# Two Helices on a Hydrogenase Maturation Protease: A Worked Example

The target is a hydrogenase maturation protease from Cytophagales, possibly one domain of the full protein. Enzymes of this family trim the large subunit of a hydrogenase as it matures. The binder is an 85-residue minibinder that meets the target with a short N-terminal loop and two helices.

Target sequence: MNTLKTNKTLMIGIGNYGRSDDALGWKFIDTFVSHDDLFDFEYRYQLQIEDADLISQYDHVIFVDASREQYRNGFSFHVCEPSPSSSFTTHELKPEMVLWLTWDLFGKKPKAHTMAISGKQWKLQHGLSRKAQENFNKAVTYFIAYINKLEHVPVS

Starting binder sequence: MFTLEELEELIDRLAFEIRKLQKRLPRIKRLLRKLRNGPDTDSFDKDELIQRLRKAYALKQALLERYIEYREELEDLIRERRRQQ

This is the structural model for those sequences.
């Protein structure tokens, strides 16, 4: 059983500190854990089917993960739509599939976003590549502005 | 380069995830047996539920295998680190 739910929004960092730029998702969560008045936080190596149950308890979920795609500004913060056609294989569960399961199993459709941060190195190594660190800093700057907008908007 | 402390922390976090998977996999297998041996019901599609549980089992089993392999990689690094000292 996860910790007691205290906020309407959940942030899930997907990653691995021991795999170079795959640490991006977890390090992003580390950076924002002090905002526990706005977000609940979870760390995952990979999403699992049980995360659909957890996600069903929230109004909004933000997935944070490293991406092999090289985004123009080093990251993308975008709406995540449920999709049963995304990979449901033995390799991994994608956020879109977990959102679909949240609807299928629990009848819930939380809003969702993905913060995808471009990475380049995935080897068994501690620390981010220089490029991933640059991308991370840009994503953090963007998300601080995002938080400020949330604080100045009436509670929905 | 990892320090020995960093490697131990990675192994401890990974061991926790491995234990969770090892605990959950038998529960899924037991549920599959109950569904196969039990009566059909009109309240849900039993065959579709069985198919979903088989996929969940396969995903978790593959994940467990990947985590065990990752633990071996970390243990190899610990052994290598100790030979260099």
């Amino acid at each position: 059983m996860n910790t007691l739910k205290t906020n309407k929004t959940l942030m899930i960092g997907i990653g691995n500190y021991g795999r170079s730029d795959d640490a991006l998702g977890w390090k992003f969560i580390d950076t924002f854990v002090s905002h526990d008045d706005l977000f609940d936080f979870e760390y995952r190596y990979q999403l699992q089917i049980e995360d659909a149950d957890l996600i069903s308890q929230y109004d909004h979920v933000i997935f944070v993960d490293a991406s092999r795609e090289q985004y123009r500004n080093g990251f993308s913060f975008h709406v995540c739509e449920p999709s049963p056609s995304s990979s449901f294989t033995t390799h991994e569960l994608k956020p879109e599939m977990v959102l679909w399961l949240t609807w299928d199993l629990f009848g819930k459709k939380p809003k969702a976003h993905t913060m995808a941060i471009s990475g380049k190195q995935w080897k068994l190594q501690h620390g981010l590549s220089r490029k991933a660190q640059e991308n991370f800093n840009k994503a953090v700057t963007y998300f601080i502005a995002y938080i400020n907008k949330l604080e100045h908007v009436p509670v929905s | 380069m990892f320090t020995l402390e960093e490697l131990e922390e990675l192994i401890d976090r990974l061991a926790f995830e491995i234990r969770k998977l090892q605990k959950r996999l038998p529960r899924i297998k037991r549920l599959l047996r109950k569904l196969r041996n039990g009566p059909d019901t009109d309240s849900f599609d039993k065959d579709e539920l069985i198919q979903r549980l088989r996929k969940a089992y396969a995903l978790k089993q593959a994940l467990l295998e990947r985590y065990i392999e990752y633990r071996e990689e970390l243990e190899d690094l610990i052994r290598e680190r100790r030979r260099q000292q």

Every structure and outcome below was computed, not measured.

## The site

The target surface is mixed. I49, M97, L101 and L105 offer greasy helical patches, with the acids E50 and D104 beside them. Around these lie the aromatic residues W26, Y43 and Y45, a loop running from F88 to L93, and a second loop region containing N16, Y17, G18 and R19. L124, Q125 and H126 complete the site.

In the starting design, the binder's loop and helix 1 covered G18, Y45 and H126, while helix 2 ran past D104, T90, Y45 and R19. Each mutant below was built on the running best, which at first was the starting design.

## The N-terminal loop and the D104 side

The first mutant carried one swap, F2H, in the binder's N-terminal loop. Predicted affinity decreased, and the running best stayed as it was. F2 had packed against the target's G18, L124, Q125 and H126. The mutant had no reliable modelled placement, so its new contacts cannot be read. Histidine is more polar than phenylalanine, which may suit this partly greasy pocket less well.

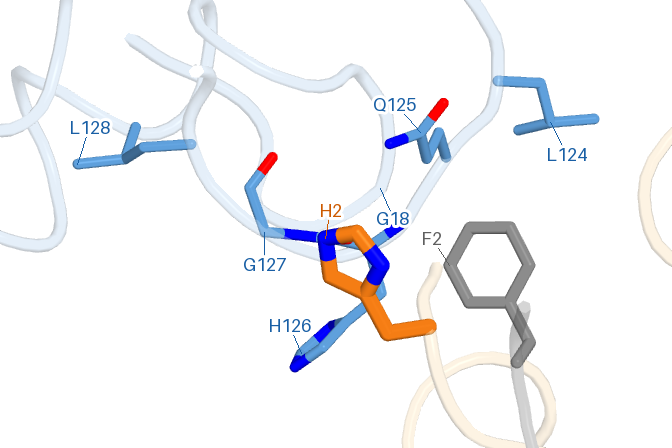
Close-up of F2H laid onto the earlier design's pose, with the old side chain in gray, the new one in orange and target residues including G18, L124, Q125 and H126 in blue. These views use one predicted model apiece and draw its polar contacts as dashes; only those that persist from model to model count as bonds in the text.

The next mutant, R52K/K55F/Y67F, changed three positions on helix 2. Predicted affinity increased greatly, and all three swaps were carried forward. K52 kept the salt bridge to the target's D104 and added packing on L105. Position 55 moved from packing on F88 to packing on I49 and M97, while F67 still packed on Y45. A greasy ring at 55 probably suits those greasy neighbors better than a charged lysine, but the three swaps were never separated.

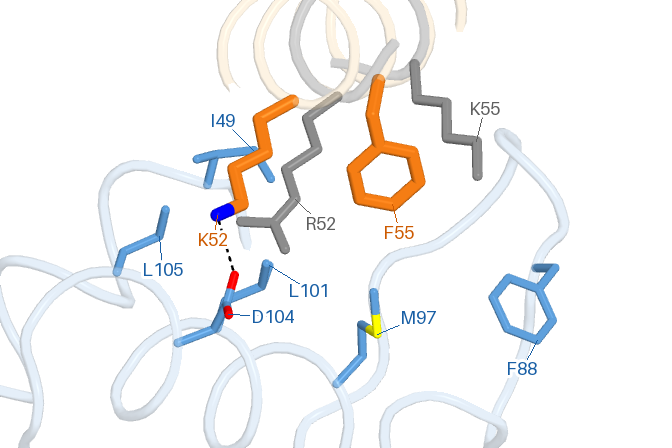
Close-up of R52K and K55F with the target's I49, F88, M97, L101, D104 and L105.

L10Y/A56W/A58N combined one swap on helix 1 with two on helix 2. Predicted affinity decreased greatly, so none was kept. Y10 held its packing on Y17 and G18 and gained a hydrogen bond to H126. W56 packed on I49 and L105, where A56 had made only slight contact, but N58 lost A58's packing on T90. Nearby, K52 lost L105, and both F55 and L59 lost I49. The bulk of tryptophan may have crowded these neighbors, though the combination hides each swap's share.

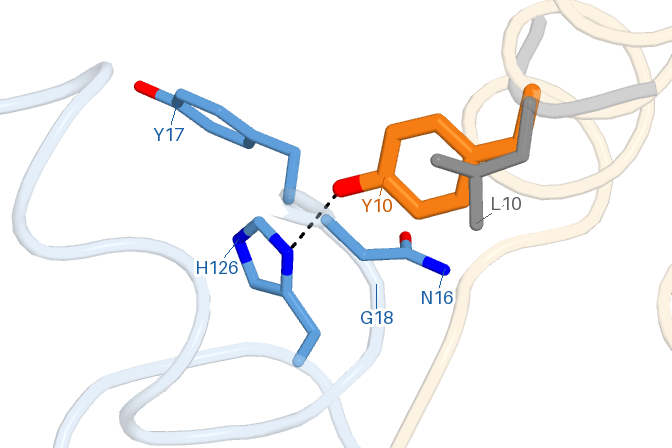
Close-up of L10Y with the target's N16, Y17, G18 and H126.

## Around Y45, and back to D104

R13F/R66D/L77A touched helix 1 once and helix 2 twice. Predicted affinity decreased greatly, and the running best was unchanged. R13 had packed on W26 and Y45; F13 found no lasting contact. R66 had hydrogen-bonded to Q46 and to the backbone of H91, whereas D66 only grazed Y45 and Q46. A77 no longer reached L124, plausibly because alanine is so much smaller than leucine. L63 and L74 gained some packing, but contacts by L10, E17 and F55 were lost. No single swap can be blamed.

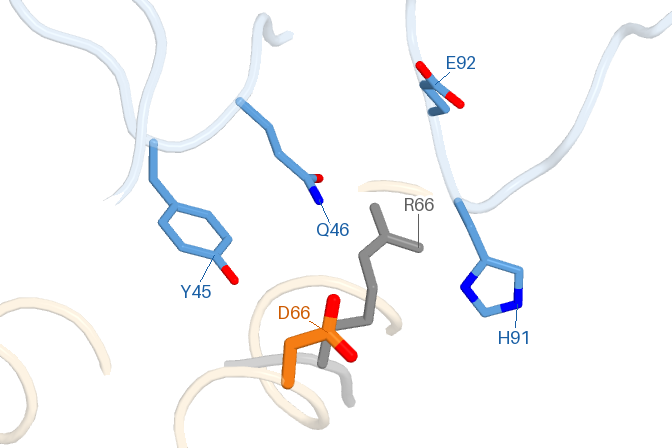
Close-up of R66D with the target's Y45, Q46, H91 and E92.

In E6D/A58Y/F67I, one swap lay on helix 1 and two on helix 2. Predicted affinity decreased greatly, and all three were dropped. Before the change, E6 packed on H126, A58 on T90 and F67 on Y45. None of the replacements had a dependable modelled position. Isoleucine is greasy but not aromatic, so losing the ring that faced Y45 may have contributed; the other two swaps could equally have mattered.

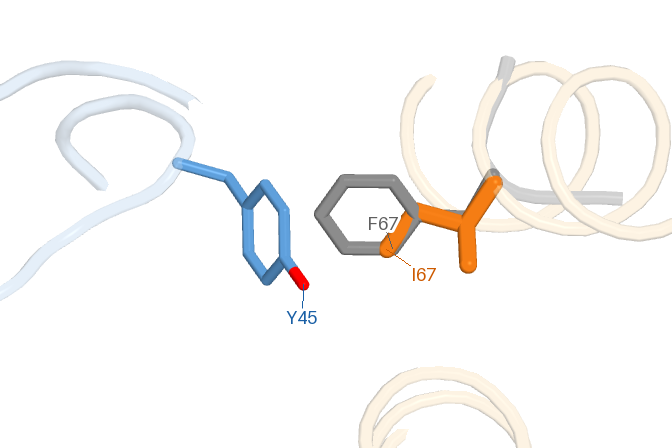
Close-up of F67I laid onto the earlier design's pose, with the target's Y45.

K52E was a single swap on helix 2. Predicted affinity decreased greatly, and K52 was retained. The lysine had paired with D104 and packed on L105. Glutamate reverses the charge, so it would be expected to repel D104 rather than attract it. The model gave no trustworthy placement for the mutant, so this reading rests on charge alone.

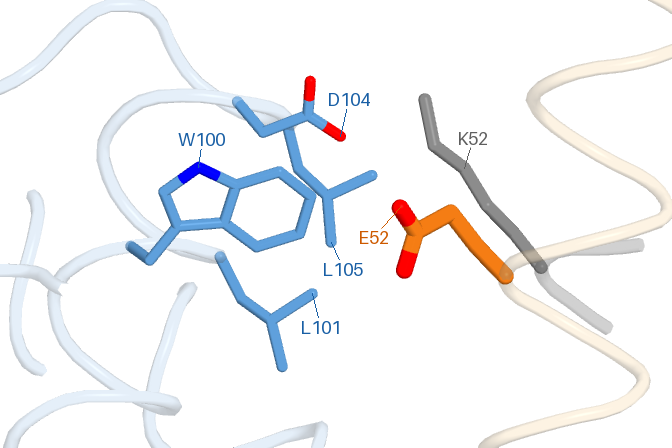
Close-up of K52E with the target's W100, L101, D104 and L105.

R13N, on helix 1, was also tested alone. Predicted affinity decreased greatly, and R13 stayed. The arginine had lain against W26 and Y45. Asparagine is shorter and probably cannot cover both aromatic residues as well, although the uncertain modelled pose left its actual contacts unknown.

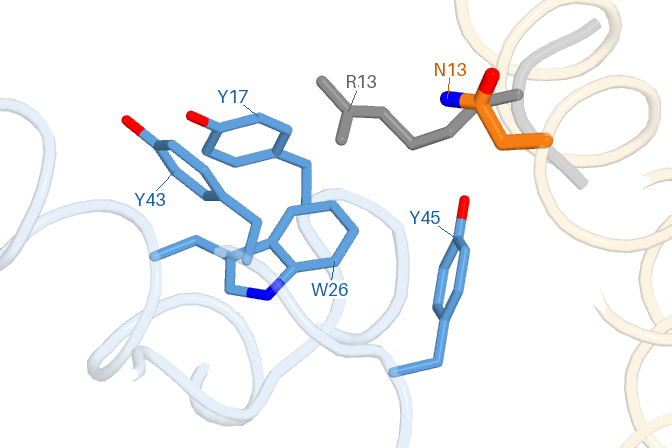
Close-up of R13N with the target's Y17, W26, Y43 and Y45.

## The F88–L93 loop and the N16 side

M1N/K52R/L59F joined a loop swap to two on helix 2. Predicted affinity decreased, and the running best did not change. N1 grazed H126 just as M1 had, and R52 preserved both the D104 salt bridge and the L105 packing. F59 kept T90 and L93 and added Q46, Q48 and E92, but gave up I49. Losing that greasy partner may have cost more than the wider contact returned, but the contacts do not settle which swap did the harm.

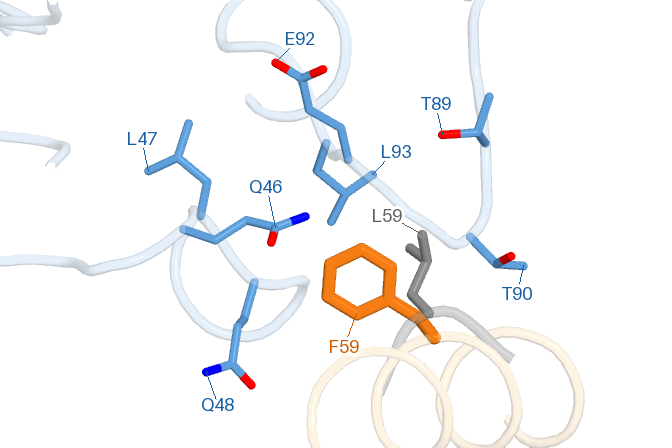
Close-up of L59F with the target's Q46, L47, Q48, T89, T90, E92 and L93.

Y70M replaced a tyrosine on helix 2. Predicted affinity decreased greatly, and Y70 was kept. It had hydrogen-bonded to N16 while packing on N16, R19 and L124. Methionine has neither the aromatic ring nor the hydroxyl group, so it probably cannot replace that mixture of contacts. Its modelled position was too uncertain to show what remained.

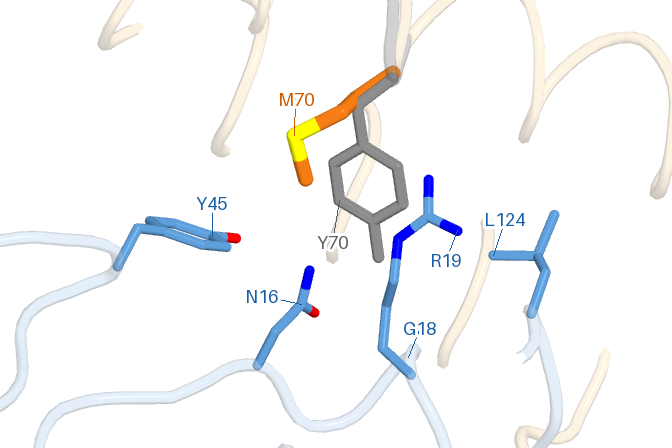
Close-up of Y70M laid onto the earlier design's pose, with the target's N16, G18, R19, Y45 and L124.

A62N exchanged a small helix 2 residue for a polar one. Predicted affinity increased, and the swap joined the running best. Both A62 and N62 made only slight contact with T90 and H91, and nearby L63 lost its packing on Q48. The contacts therefore do not explain the gain. They show only that a polar side chain was accommodated there.

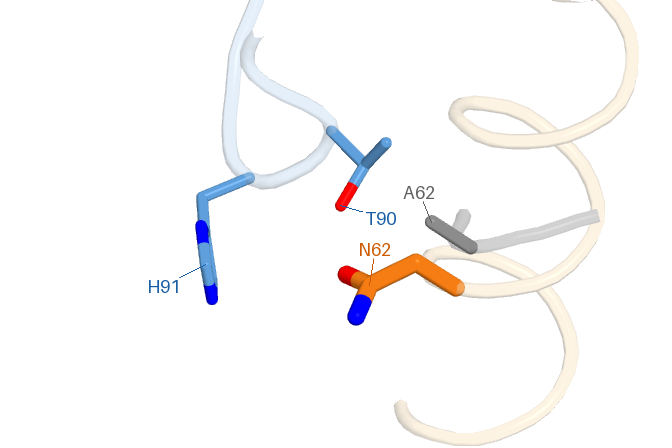
Close-up of A62N with the target's T90 and H91.

F2H/L21N/R24E combined the earlier loop swap with two on helix 1. Predicted affinity decreased, and none was retained. This time H2 was placed clearly: it kept F2's packing partners and gained hydrogen bonds to the backbone of G18 and H126. N21 grazed Q48, as L21 had. E24, however, sat close to E50, and the like charges may have repelled each other. E6, L63 and L74 gained packing while L10 lost Y17, so the cause remains shared.

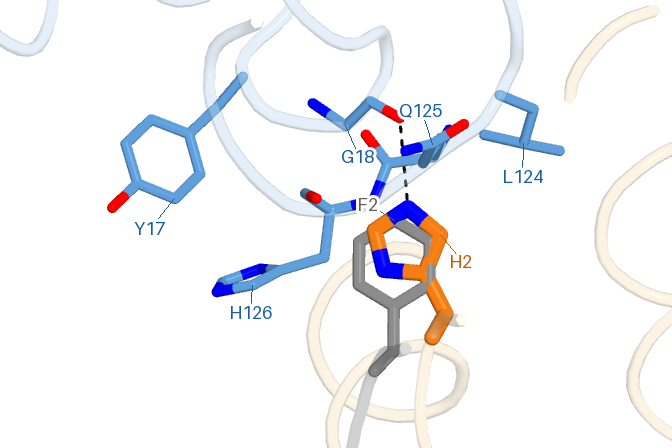
Close-up of F2H with the target's Y17, G18, L124, Q125 and H126.

## Along helix 2

R24A/K52R/R79A changed three basic residues, one on helix 1 and two on helix 2. Predicted affinity decreased, and the running best held. A24 lost R24's slight contact with Q48 and E50. R52 kept D104 and L105 but lost packing on L101, and neighboring A56 lost I49. Position 79 had no lasting contact before or after. The weaker greasy contact near 52 is one possible reason, though R24A clouds it.

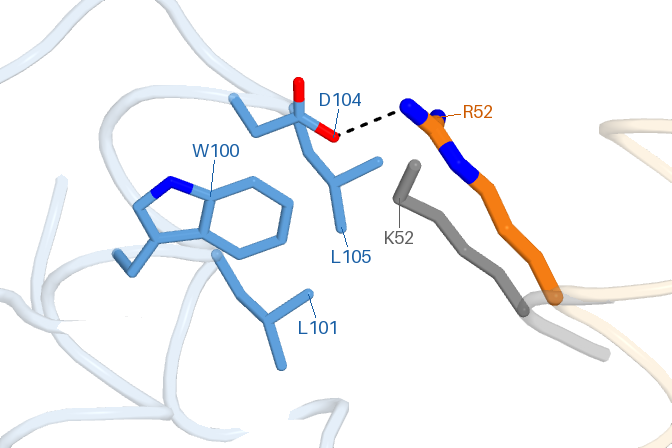
Close-up of K52R with the target's W100, L101, D104 and L105.

L59K stood alone. Predicted affinity decreased greatly, and L59 was kept. The leucine had packed on I49, T90, E92 and L93. K59 instead hydrogen-bonded to the backbone of T90 and packed on H91, while A58 lost T90. A charged lysine is probably a poor substitute for a greasy side chain beside I49 and L93, even with a new hydrogen bond.

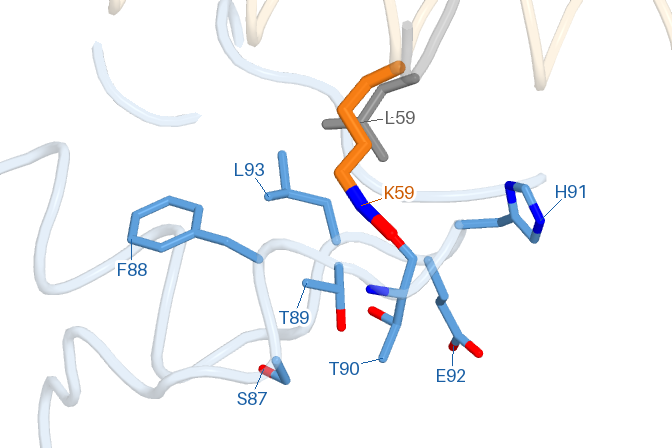
Close-up of L59K with the target's S87, F88, T89, T90, H91, E92 and L93.

L14Q/A56E/L77F made one swap on helix 1 and two on helix 2. Predicted affinity decreased greatly, and all were discarded. Q14 gained a hydrogen bond to Y45, and F77 still packed on L124. E56 still packed on I49 but brought a negative charge close to E50, a likely source of repulsion. L10 also lost Y17. The combination prevents a firm assignment.

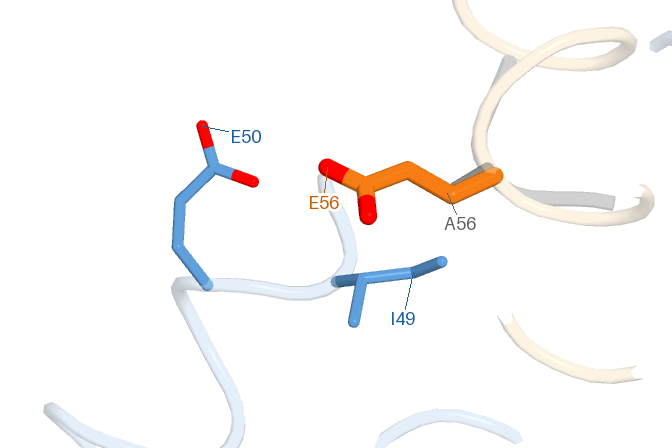
Close-up of A56E with the target's I49 and E50.

R66S shortened a helix 2 side chain. Predicted affinity was about unchanged, and the swap was not carried forward. S66 lost the hydrogen bonds to Q46 and to the backbone of H91, and A58 and L59 both lost packing on T90. Those losses would suggest a penalty, so the contacts do not explain the near-tie.

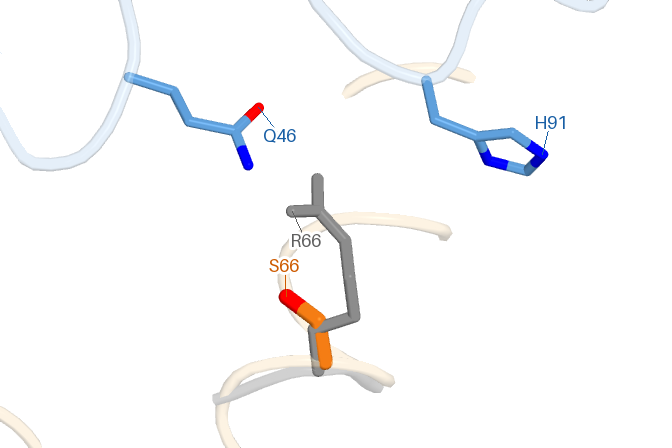
Close-up of R66S with the target's Q46 and H91.

M1N, in the N-terminal loop, was tested by itself. Predicted affinity was about the same, and M1 remained. N1 grazed Q125 as well as H126, while E6 and L63 gained packing. A residue touching the target so lightly probably has little influence.

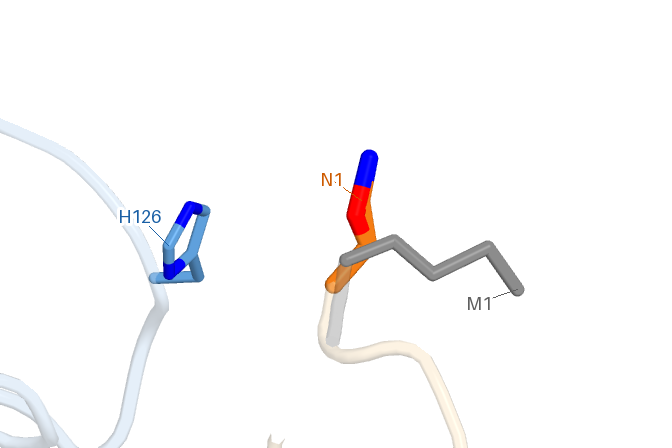
Close-up of M1N with the target's H126.

The overall best was therefore the starting design with R52K/K55F/Y67F and A62N. Its predicted affinity was much higher than the start's, with a confidently modelled interface.

Final binder sequence: MFTLEELEELIDRLAFEIRKLQKRLPRIKRLLRKLRNGPDTDSFDKDELIQKLRFAYALKQNLLERFIEYREELEDLIRERRRQQ

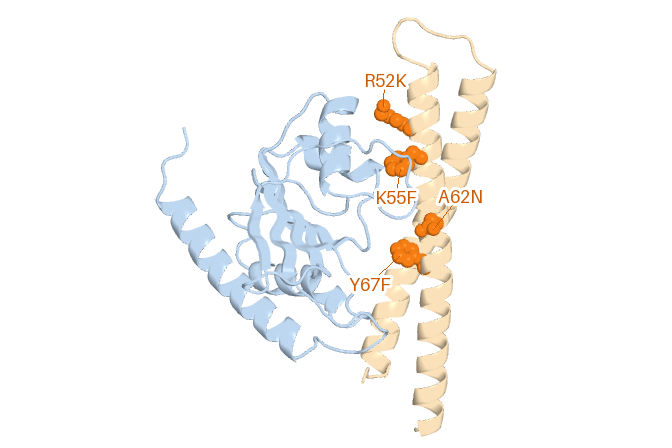
The whole final complex, with the target in pale blue, the binder in pale orange and the side chains that differ from the start as orange spheres.

## What this target wants from a binder

The predictions favor a positive charge at binder position 52, facing D104. Lysine is the safer choice: glutamate did badly alone, while arginine appeared only in weaker combinations. Beside it, the predictions favor a greasy side chain at 59, near I49 and L93. Leucine outperformed lysine there, and phenylalanine fared worse only in company. Phenylalanine at 55 belongs to the most successful combination, but its own share is unknown.

Y45 and W26 favor arginine at 13, since asparagine alone was costly. Tyrosine at 70 suits the N16 and R19 side, where methionine was a poor replacement. An aromatic residue at 67 looks sensible against Y45, and phenylalanine at 2 suits the G18 and H126 pocket, with moderate confidence in both.

Other positions are more forgiving. Asparagine at 62 is favored for reasons the contacts do not reveal, serine is tolerated at 66, and position 1 matters little. The clearest thing to avoid is negative charge facing D104; acids near E50 are also suspect, though they were tested only in combinations. New hydrogen bonds are no guarantee of a gain: several weaker mutants formed them while losing, or risking, better-suited contacts elsewhere.